# Reshaping a nanobody against a NusB/RsmB/TIM44 domain protein

The target is a NusB/RsmB/TIM44 domain-containing protein from unclassified Alphaproteobacteria, and the sequence here may be just one domain of it. The site spans several helices, a short loop and the C-terminal tail.

Target sequence: MVGSGQLNKDITLARISSIQGLYELEICGADDSKTMFDIINHRYEDNLDPKDTLPDKGMLGILIEGVSSNKSELDRIVSLCLDGDKSIQNIDILLLIILRAGVYELTSLNTPKPVVIDEYVKVTKSFYLGKEGGFVNGVLDKIGSNLPSIKEKFSVSG

Starting nanobody (VHH), 121 residues: EVQLVESGGGLVQPGGSLRLSCAASGSIYGTISSAWYRQAPGKGRELVAGIKNILSTNYADSVKGRFTISRDNAKNTLYLQMNSLRPEDTAVYYCAFEAYLDYSGKAELYWGQGTLVTVSS

Predicted complex (target, then binder):
């Protein structure tokens, strides 16, 4: 079947909208992901033509909650696959948030790696005009290829 | 409609090993957490080991160093490797998954029916 649920416009919009919500959580210090989900969801409901495609509410909630609740582990995974002198502390915060969401989808939602890469490049291009899509592509590809060894590093008997 | 099927239980001598498996049948889109619990005769159900986040694992003090939890996401299967078994490990072992079935955003908690582990000479 062509055009799986991962490729629907409403799911792509949910990914984009989740980045907006996660950015606001990061910058404004919002209290919790549920409050941010409600704010983002009402924003779309209040301002859209009834004919417009709406972000999928389920995916929006999954991404906002899942990424915000797992920030430190997501950052550890990202940092293992950054090249050169790049670090969590010196990349653009919006790019870091995009990478967090991509990694969450790779690790916790059973979205295939090619779909994750394609979608988060689209997400990146909705916020940036330059080469940032290629950066996101490269980091997510490296993470996806190295997930078994990354998970093995943290699989410790009790 | 998700069913969790545990396997790998049985009778083993003290000091022995068993590997429990818990296979999730049906569609799972994503997993929030997964864990093994156990219930010994006359006692309440207790957490044995869990995978609570993406990478983080936790273990009951009584099993640390002897048990290892792992998960194969591609197979939606949770494992518990139990080494150096003791008589006090005798219990019915249950797996649990907190998981999304689809993009609906609703997570549900699923339990298996349990598999008996008996550690005795």
């Amino acid at each position: 079947m062509v055009g799986s649920g991962q490729l629907n416009k409403d799911i792509t919009l949910a990914r984009i909208s989740s980045i907006q919500g996660l950015y606001e959580l990061e910058i404004c210090g919002a209290d919790d992901s549920k409050t941010m989900f409600d704010i983002i969801n009402h924003r779309y409901e209040d301002n859209l033509d009834p004919k417009d495609t709406l972000p999928d509410k389920g995916m929006l909630g999954i991404l906002i909650e899942g990424v915000s609740s797992n920030k430190s582990e997501l950052d550890r995974i990202v940092s293992l696959c950054l090249d050169g002198d790049k670090s969590i502390q010196n990349i653009d915060i919006l790019l870091l948030i995009i990478l967090r969401a991509g990694v969450y989808e790779l690790t916790s939602l059973n979205t295939p790696k090619p779909v994750v890469i394609d979608e988060y490049v689209k997400v990146t291009k909705s916020f940036y005009l330059g080469k940032e899509g290629g950066f996101v592509n490269g980091v997510l590809d490296k993470i996806g290829s190295n997930l078994p060894s990354i998970k093995e590093k943290f699989s410790v008997s009790g | 409609e998700v069913q969790l099927v545990e396997s790998g239980g049985g009778l083993v001598q003290p000091g022995g090993s068993l590997r429990l498996s818990c296979a999730a049948s049906g569609s799972i889109y994503g997993t929030i957490s997964s864990a093994w619990y156990r219930q010994a005769p006359g006692k309440g159900r207790e957490l044995v080991a869990g995978i609570k986040n993406i990478l983080s694992t936790n273990y009951a003090d009584s099993v640390k160093g002897r048990f290892t939890i792992s998960r194969d996401n591609a197979k939606n299967t949770l494992y518990l490797q139990m080494n150096s078994l003791r008589p006090e490990d005798t219990a019915v072992y249950y797996c649990a998954f907190e998981a999304y079935l689809d993009y609906s955003g609703k997570a549900e908690l699923y339990w298996g029916q349990g598999t008996l582990v008996t550690v005795s000479s």

Numbering runs sequentially along each chain, without an antibody scheme. At the start, the nanobody's CDR1 meets the target around Leu109, CDR2 lies against Glu73 and the tail, and CDR3 reaches Ile11 and Ile62.

All structures and binding effects here are computed, not measured. Each candidate is built from and compared with the best design so far, called the parent sequence.

## Candidate 1: positions 28 and 54

Leucine in place of Ile28, together with serine in place of Ile54, is predicted to weaken binding sharply. In the parent sequence, Ile28 of CDR1 hydrogen-bonds through its backbone to target Asn110, while Ile54 of CDR2 rests against target Asn70, Leu74 and Thr107. The candidate has no reliable binding pose. Small, polar serine may leave that patch uncovered, though either replacement could be responsible.

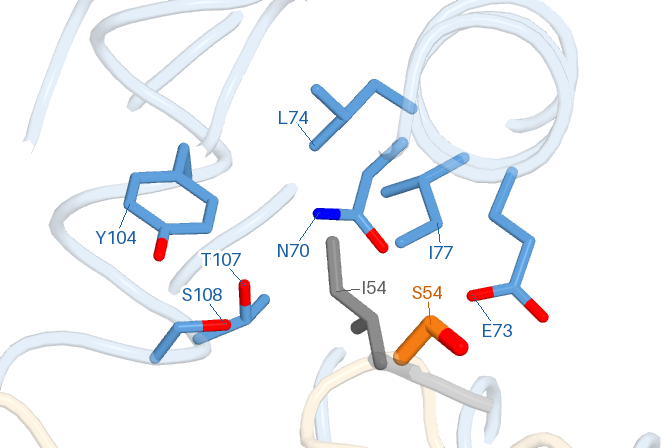
Serine in place of Ile54, overlaid on the parent's pose near target Asn70, Leu74 and Thr107, with the old side chain gray, the new one orange and the target's residues blue. In every panel, a dashed line is a polar contact in that particular model; only those that persist from model to model count as bonds in the text.

## Candidate 2: positions 54 and 59

With valine in place of Ile54 and phenylalanine in place of Tyr59, predicted binding weakens. Both CDR2 replacements trim a side chain. Valine offers target Leu74 less hydrophobic surface, and phenylalanine lacks the hydroxyl that Tyr59 bonds to the backbone of target Val156. Either loss might matter, but the pose is too uncertain to say.

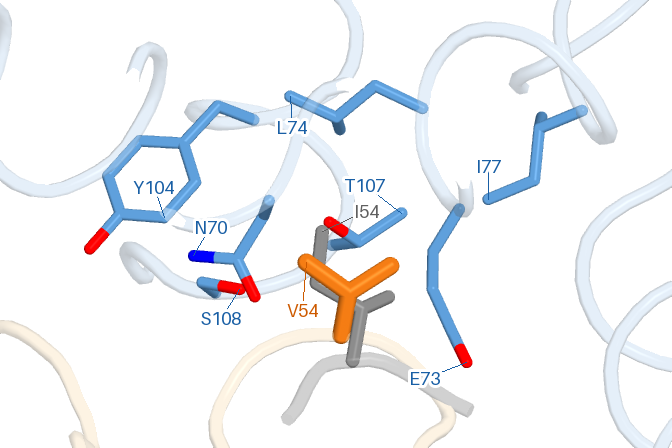
Valine in place of Ile54, near target Asn70, Leu74 and Thr107.

## Candidate 3: position 103

Methionine in place of Tyr103 is predicted to strengthen binding. The CDR3 tyrosine touches target Gly5, Gln6, Ile11 and Met59, with hydrogen bonds to Gln6 and Met59. Methionine keeps only the Ile11 contact, and binder Leu55 loses its packing against target Glu73. A flexible, nonpolar chain may suit Ile11, but these contacts do not explain the gain. Met103 joins the parent sequence.

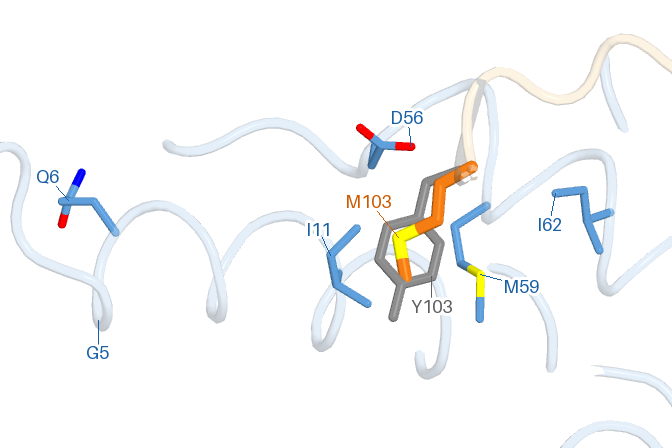
Methionine in place of Tyr103, near target Gln6, Ile11 and Met59.

## Candidate 4: position 53

Serine in place of Asn53 leaves predicted binding about the same. The CDR2 asparagine leans on target Asn70, whereas serine only grazes Asn70 and Glu73. Binder Ile54 also slips away from Asn70, so that packing seems dispensable here. Asn53 stays.

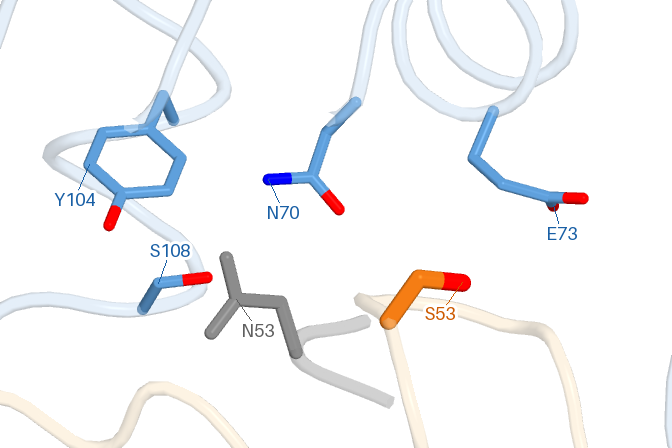
Serine in place of Asn53, near target Asn70 and Glu73.

## Candidate 5: position 56

Tryptophan in place of Ser56 is predicted to weaken binding. This CDR2 serine hydrogen-bonds to target Glu73 through both its backbone and its hydroxyl. Tryptophan keeps the backbone bond but trades the other for packing, and its bulky ring apparently makes a poor exchange beside the carboxylate.

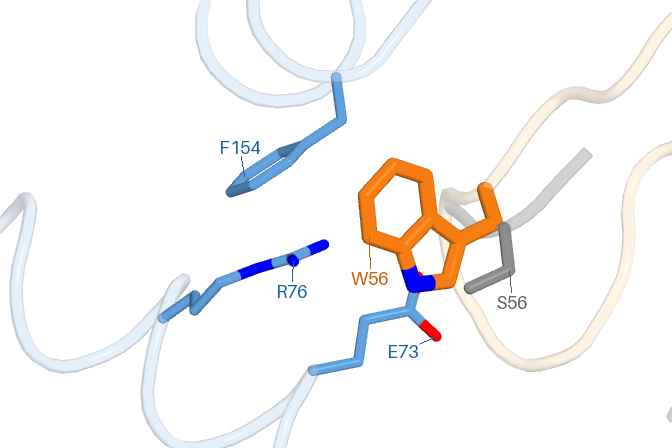
Tryptophan in place of Ser56, near target Glu73, Arg76 and Phe154.

## Candidate 6: positions 56 and 102

A large loss of predicted binding follows from aspartate in place of Ser56 and tyrosine in place of Asp102. No dependable pose emerges. Aspartate would set a negative charge beside target Glu73, where serine offers a hydrogen bond, so repulsion is plausible. Asp102 in CDR3 only brushes target Ile62, but its larger substitute could also contribute.

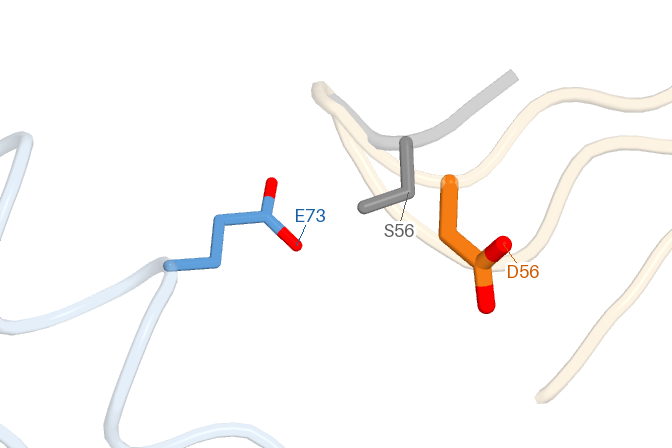
Aspartate in place of Ser56, beside target Glu73.

## Candidate 7: positions 29 and 100

Glutamate in place of Tyr29 and arginine in place of Tyr100 are together predicted to weaken binding greatly. In the parent sequence, Tyr29 of CDR1 covers target Met59, Ile62 and Leu109, and Tyr100 of CDR3 also rests on Ile62. The candidate cannot be placed with confidence, perhaps because charged groups are costly to bury against this hydrophobic patch.

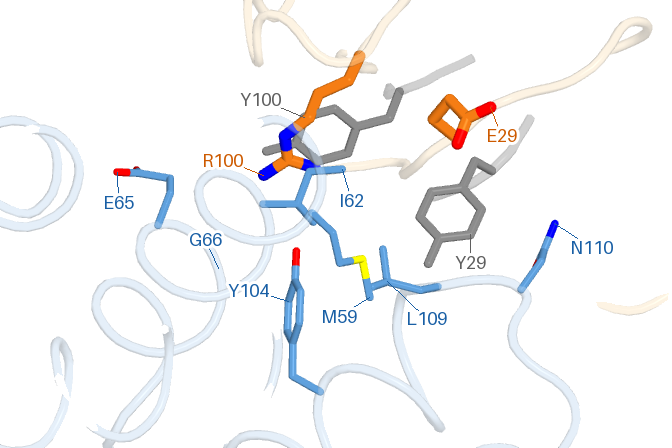
Glutamate in place of Tyr29 and arginine in place of Tyr100, overlaid on the parent's pose near target Met59, Ile62 and Leu109.

## Candidate 8: positions 55 and 105

The pairing of isoleucine in place of Leu55 and tryptophan in place of Gly105 is predicted to strengthen binding. In CDR2, isoleucine keeps leucine's contacts with target Ile77 and Phe154, and exchanges Lys151 for Glu73.

In CDR3, Gly105 hardly reaches the target. Tryptophan spreads across target Phe37, Gly58, Gly61, Ile62 and Glu65, with hydrogen bonds to Glu65 and the Gly61 backbone. Glycines leave room on a helix surface for a flat ring, so this is an appealing explanation, although neither replacement is tested alone. Both carry forward.

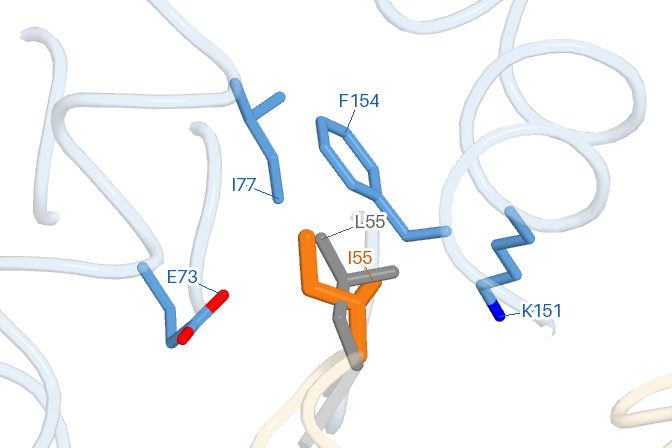
Isoleucine in place of Leu55, near target Glu73, Ile77, Lys151 and Phe154.

## Candidate 9: positions 30 and 59

Aspartate in place of Gly30, combined with tryptophan in place of Tyr59, is predicted to weaken binding severely. Gly30 of CDR1 skims target Ser108 and Leu109, where a charged side chain might crowd the interface or strain the loop. Tryptophan removes the hydroxyl that bonds to the backbone of target Val156. With no trustworthy pose, the two effects cannot be separated.

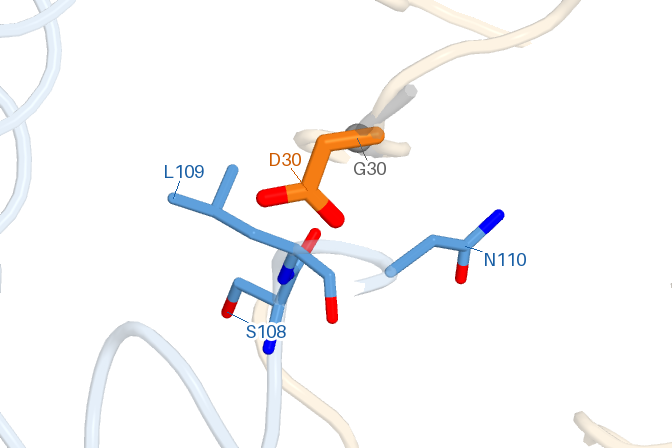
Aspartate in place of Gly30, overlaid on the parent's pose near target Ser108, Leu109 and Asn110.

## Candidate 10: positions 59 and 100

Predicted binding is much weaker with phenylalanine in place of Tyr59 and methionine in place of Tyr100. The former gives up the hydrogen bond to target Val156, and the latter takes an aromatic ring off target Ile62. The pose is again unresolved. Phe59 also appears in candidate 2, but always alongside another replacement, so it remains only a suspect.

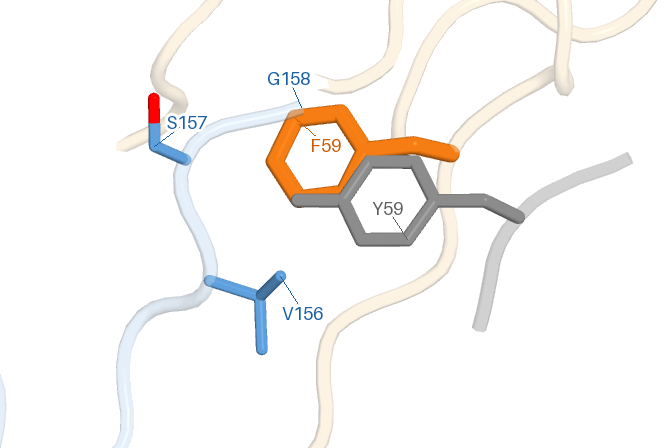
Phenylalanine in place of Tyr59, near target Val156, Ser157 and Gly158.

## Candidate 11: position 56

Asparagine in place of Ser56 is predicted to weaken binding dramatically. Serine hydrogen-bonds to target Glu73, and an amide could in principle do likewise, yet no convincing pose forms. The contacts give no clear reason, and size alone is an unlikely one, since tryptophan retains a pose in candidate 5.

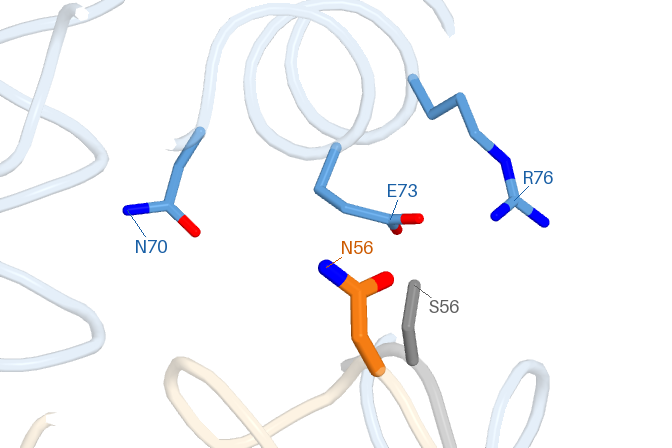
Asparagine in place of Ser56, overlaid on the parent's pose near target Asn70, Glu73 and Arg76.

## Candidate 12: position 56

Tyrosine in place of Ser56 makes little difference to predicted binding. Serine's side-chain bond to target Glu73 gives way to a backbone bond, while the ring lies against target Glu73 and Arg76 and its hydroxyl bonds to Arg76. The gains and the loss seem to balance, and the parent sequence keeps Ser56.

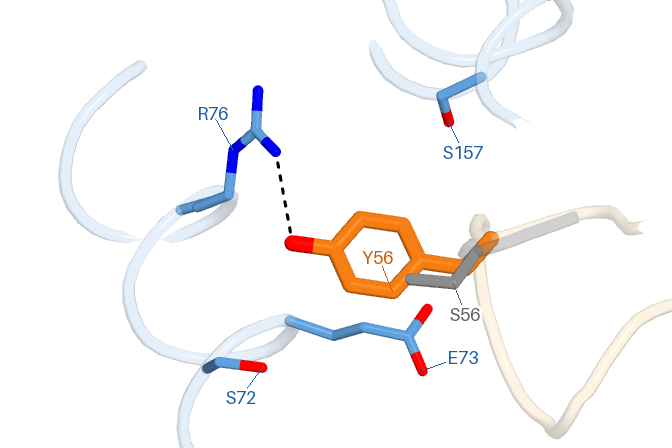
Tyrosine in place of Ser56, near target Glu73 and Arg76.

## Candidate 13: positions 53 and 56

Glycine in place of Asn53, along with tyrosine in place of Ser56, is predicted to strengthen binding. Asn53 presses on target Glu73, whereas glycine makes only glancing contact. Tyr56 packs against Glu73 and bonds to it through the backbone, now without the Arg76 contacts, and binder Ile54 also settles onto Glu73.

Since Tyr56 alone is neutral, Gly53 makes the difference in this setting, perhaps by giving CDR2 room to close around the glutamate. Whether it would help without Tyr56 is untested. Both enter the parent sequence.

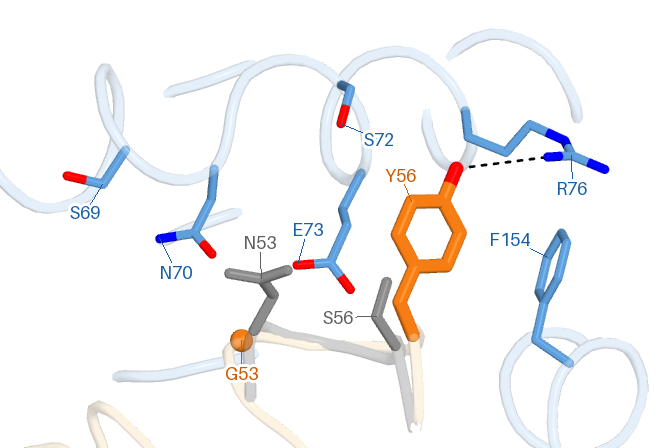
Tyrosine in place of Ser56 and glycine in place of Asn53, near target Asn70, Glu73 and Arg76.

## Candidate 14: position 106

With arginine in place of Lys106, predicted binding is essentially unchanged. Neither side chain at this CDR3 position holds a lasting contact with the target, and the positive charge is preserved. Lys106 remains.

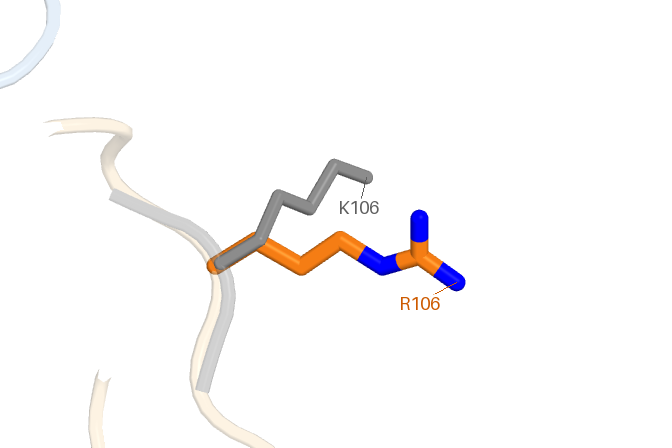
Arginine in place of Lys106, with no target residue close enough to draw.

## Candidate 15: positions 54 and 55

Leucine in place of Ile54 and proline in place of Ile55 are predicted to weaken binding substantially. Both isoleucines hydrogen-bond through their backbones to target Glu73, with Ile54 covering target Leu74 and Thr107, and Ile55 covering target Ile77 and Phe154. Proline has no backbone NH to donate, and leucine branches differently. Either could explain why the candidate finds no settled pose.

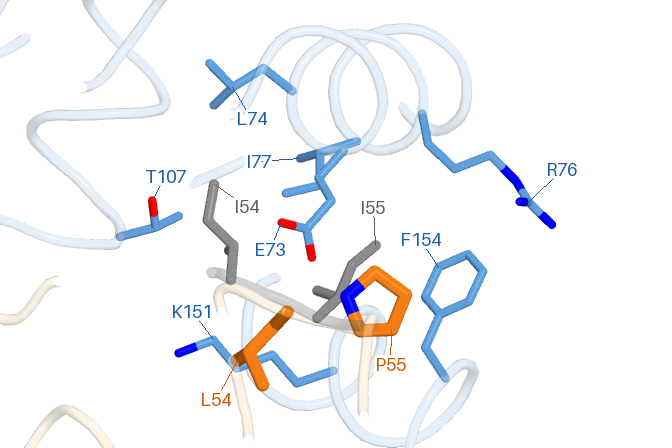
Leucine in place of Ile54 and proline in place of Ile55, overlaid on the parent's pose near target Glu73, Leu74, Ile77 and Phe154.

## Candidate 16: positions 59 and 101

Tryptophan in place of Tyr59, paired with proline in place of Leu101, is predicted to strengthen binding. Tryptophan gives up tyrosine's bond to target Val156 and its contact with Gly158, and lies against Val156 and Ser157. Around it, binder Thr57 gains a hydrogen bond to the backbone of target Phe154, framework Gly65 bonds to target Ser157, and framework Thr68 meets target Val156. Binder Lys64 lets go of target Gly158.

Position 101 has no steady target contact before or after, though proline may stiffen CDR3, so the credit cannot be divided. Both are kept. In hindsight, Asp30 looks the likelier problem in candidate 9, although the parent sequence has changed since.

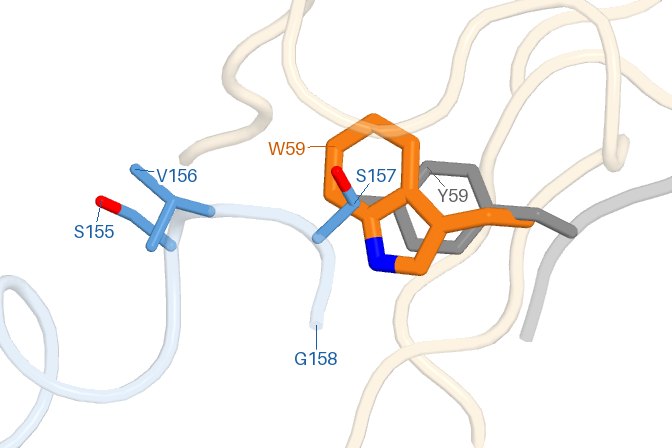
Tryptophan in place of Tyr59, near target Ser155, Val156, Ser157 and Gly158.

## Candidate 17: positions 28 and 53

Threonine in place of Ile28 and aspartate in place of Gly53 bring a steep drop in predicted binding, with no credible pose. Ile28 bonds to target Asn110 through its backbone, which threonine could also do, though its side chain might help shape CDR1. Aspartate adds bulk and negative charge near target Glu73, making it a plausible but unproven cause.

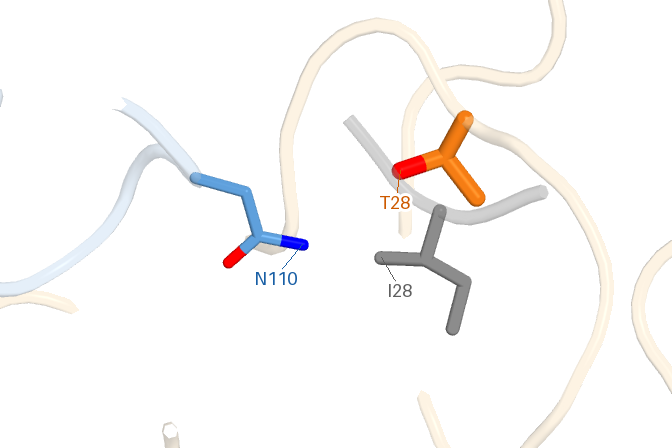
Threonine in place of Ile28, overlaid on the parent's pose beside target Asn110.

## The final design and what the target wants

Candidate 16 is the best overall, with a confidently modelled interface and far stronger predicted binding than the start. It carries Gly53, Ile55, Tyr56, Trp59, Pro101, Met103 and Trp105.

Final sequence: EVQLVESGGGLVQPGGSLRLSCAASGSIYGTISSAWYRQAPGKGRELVAGIKGIIYTNWADSVKGRFTISRDNAKNTLYLQMNSLRPEDTAVYYCAFEAYPDMSWKAELYWGQGTLVTVSS

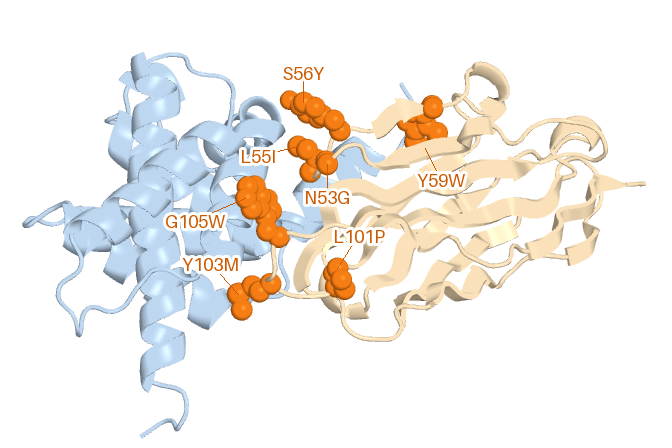
The whole final complex, with the target pale blue, the binder pale orange and side chains that differ from the start as orange spheres.

The predictions favor a CDR2 that grips target Glu73 through its backbone. Isoleucines at binder positions 54 and 55 cover the neighboring target Leu74, Ile77 and Phe154, supported by glycine at 53 paired with tyrosine at 56. Tryptophan at 59, favored alongside Pro101, joins the framework in holding the target's tail.

On the target's Met59 and Ile62 patch, the favored designs keep aromatic rings at binder positions 29 and 100. Flexible, nonpolar methionine at 103 meets target Ile11, and tryptophan at 105 supplies both a broad surface and hydrogen bonding near target Gly61 and Glu65. CDR1 backbone bonds anchor target Ser108 and Asn110.

The clearest replacements to avoid are asparagine and tryptophan at binder position 56, each predicted to weaken binding alone. Paired replacements also argue, less directly, against acidic side chains near target Glu73, charges at binder positions 29, 30 and 100, phenylalanine at 59, proline at 55, and disturbing Ile28 or Ile54.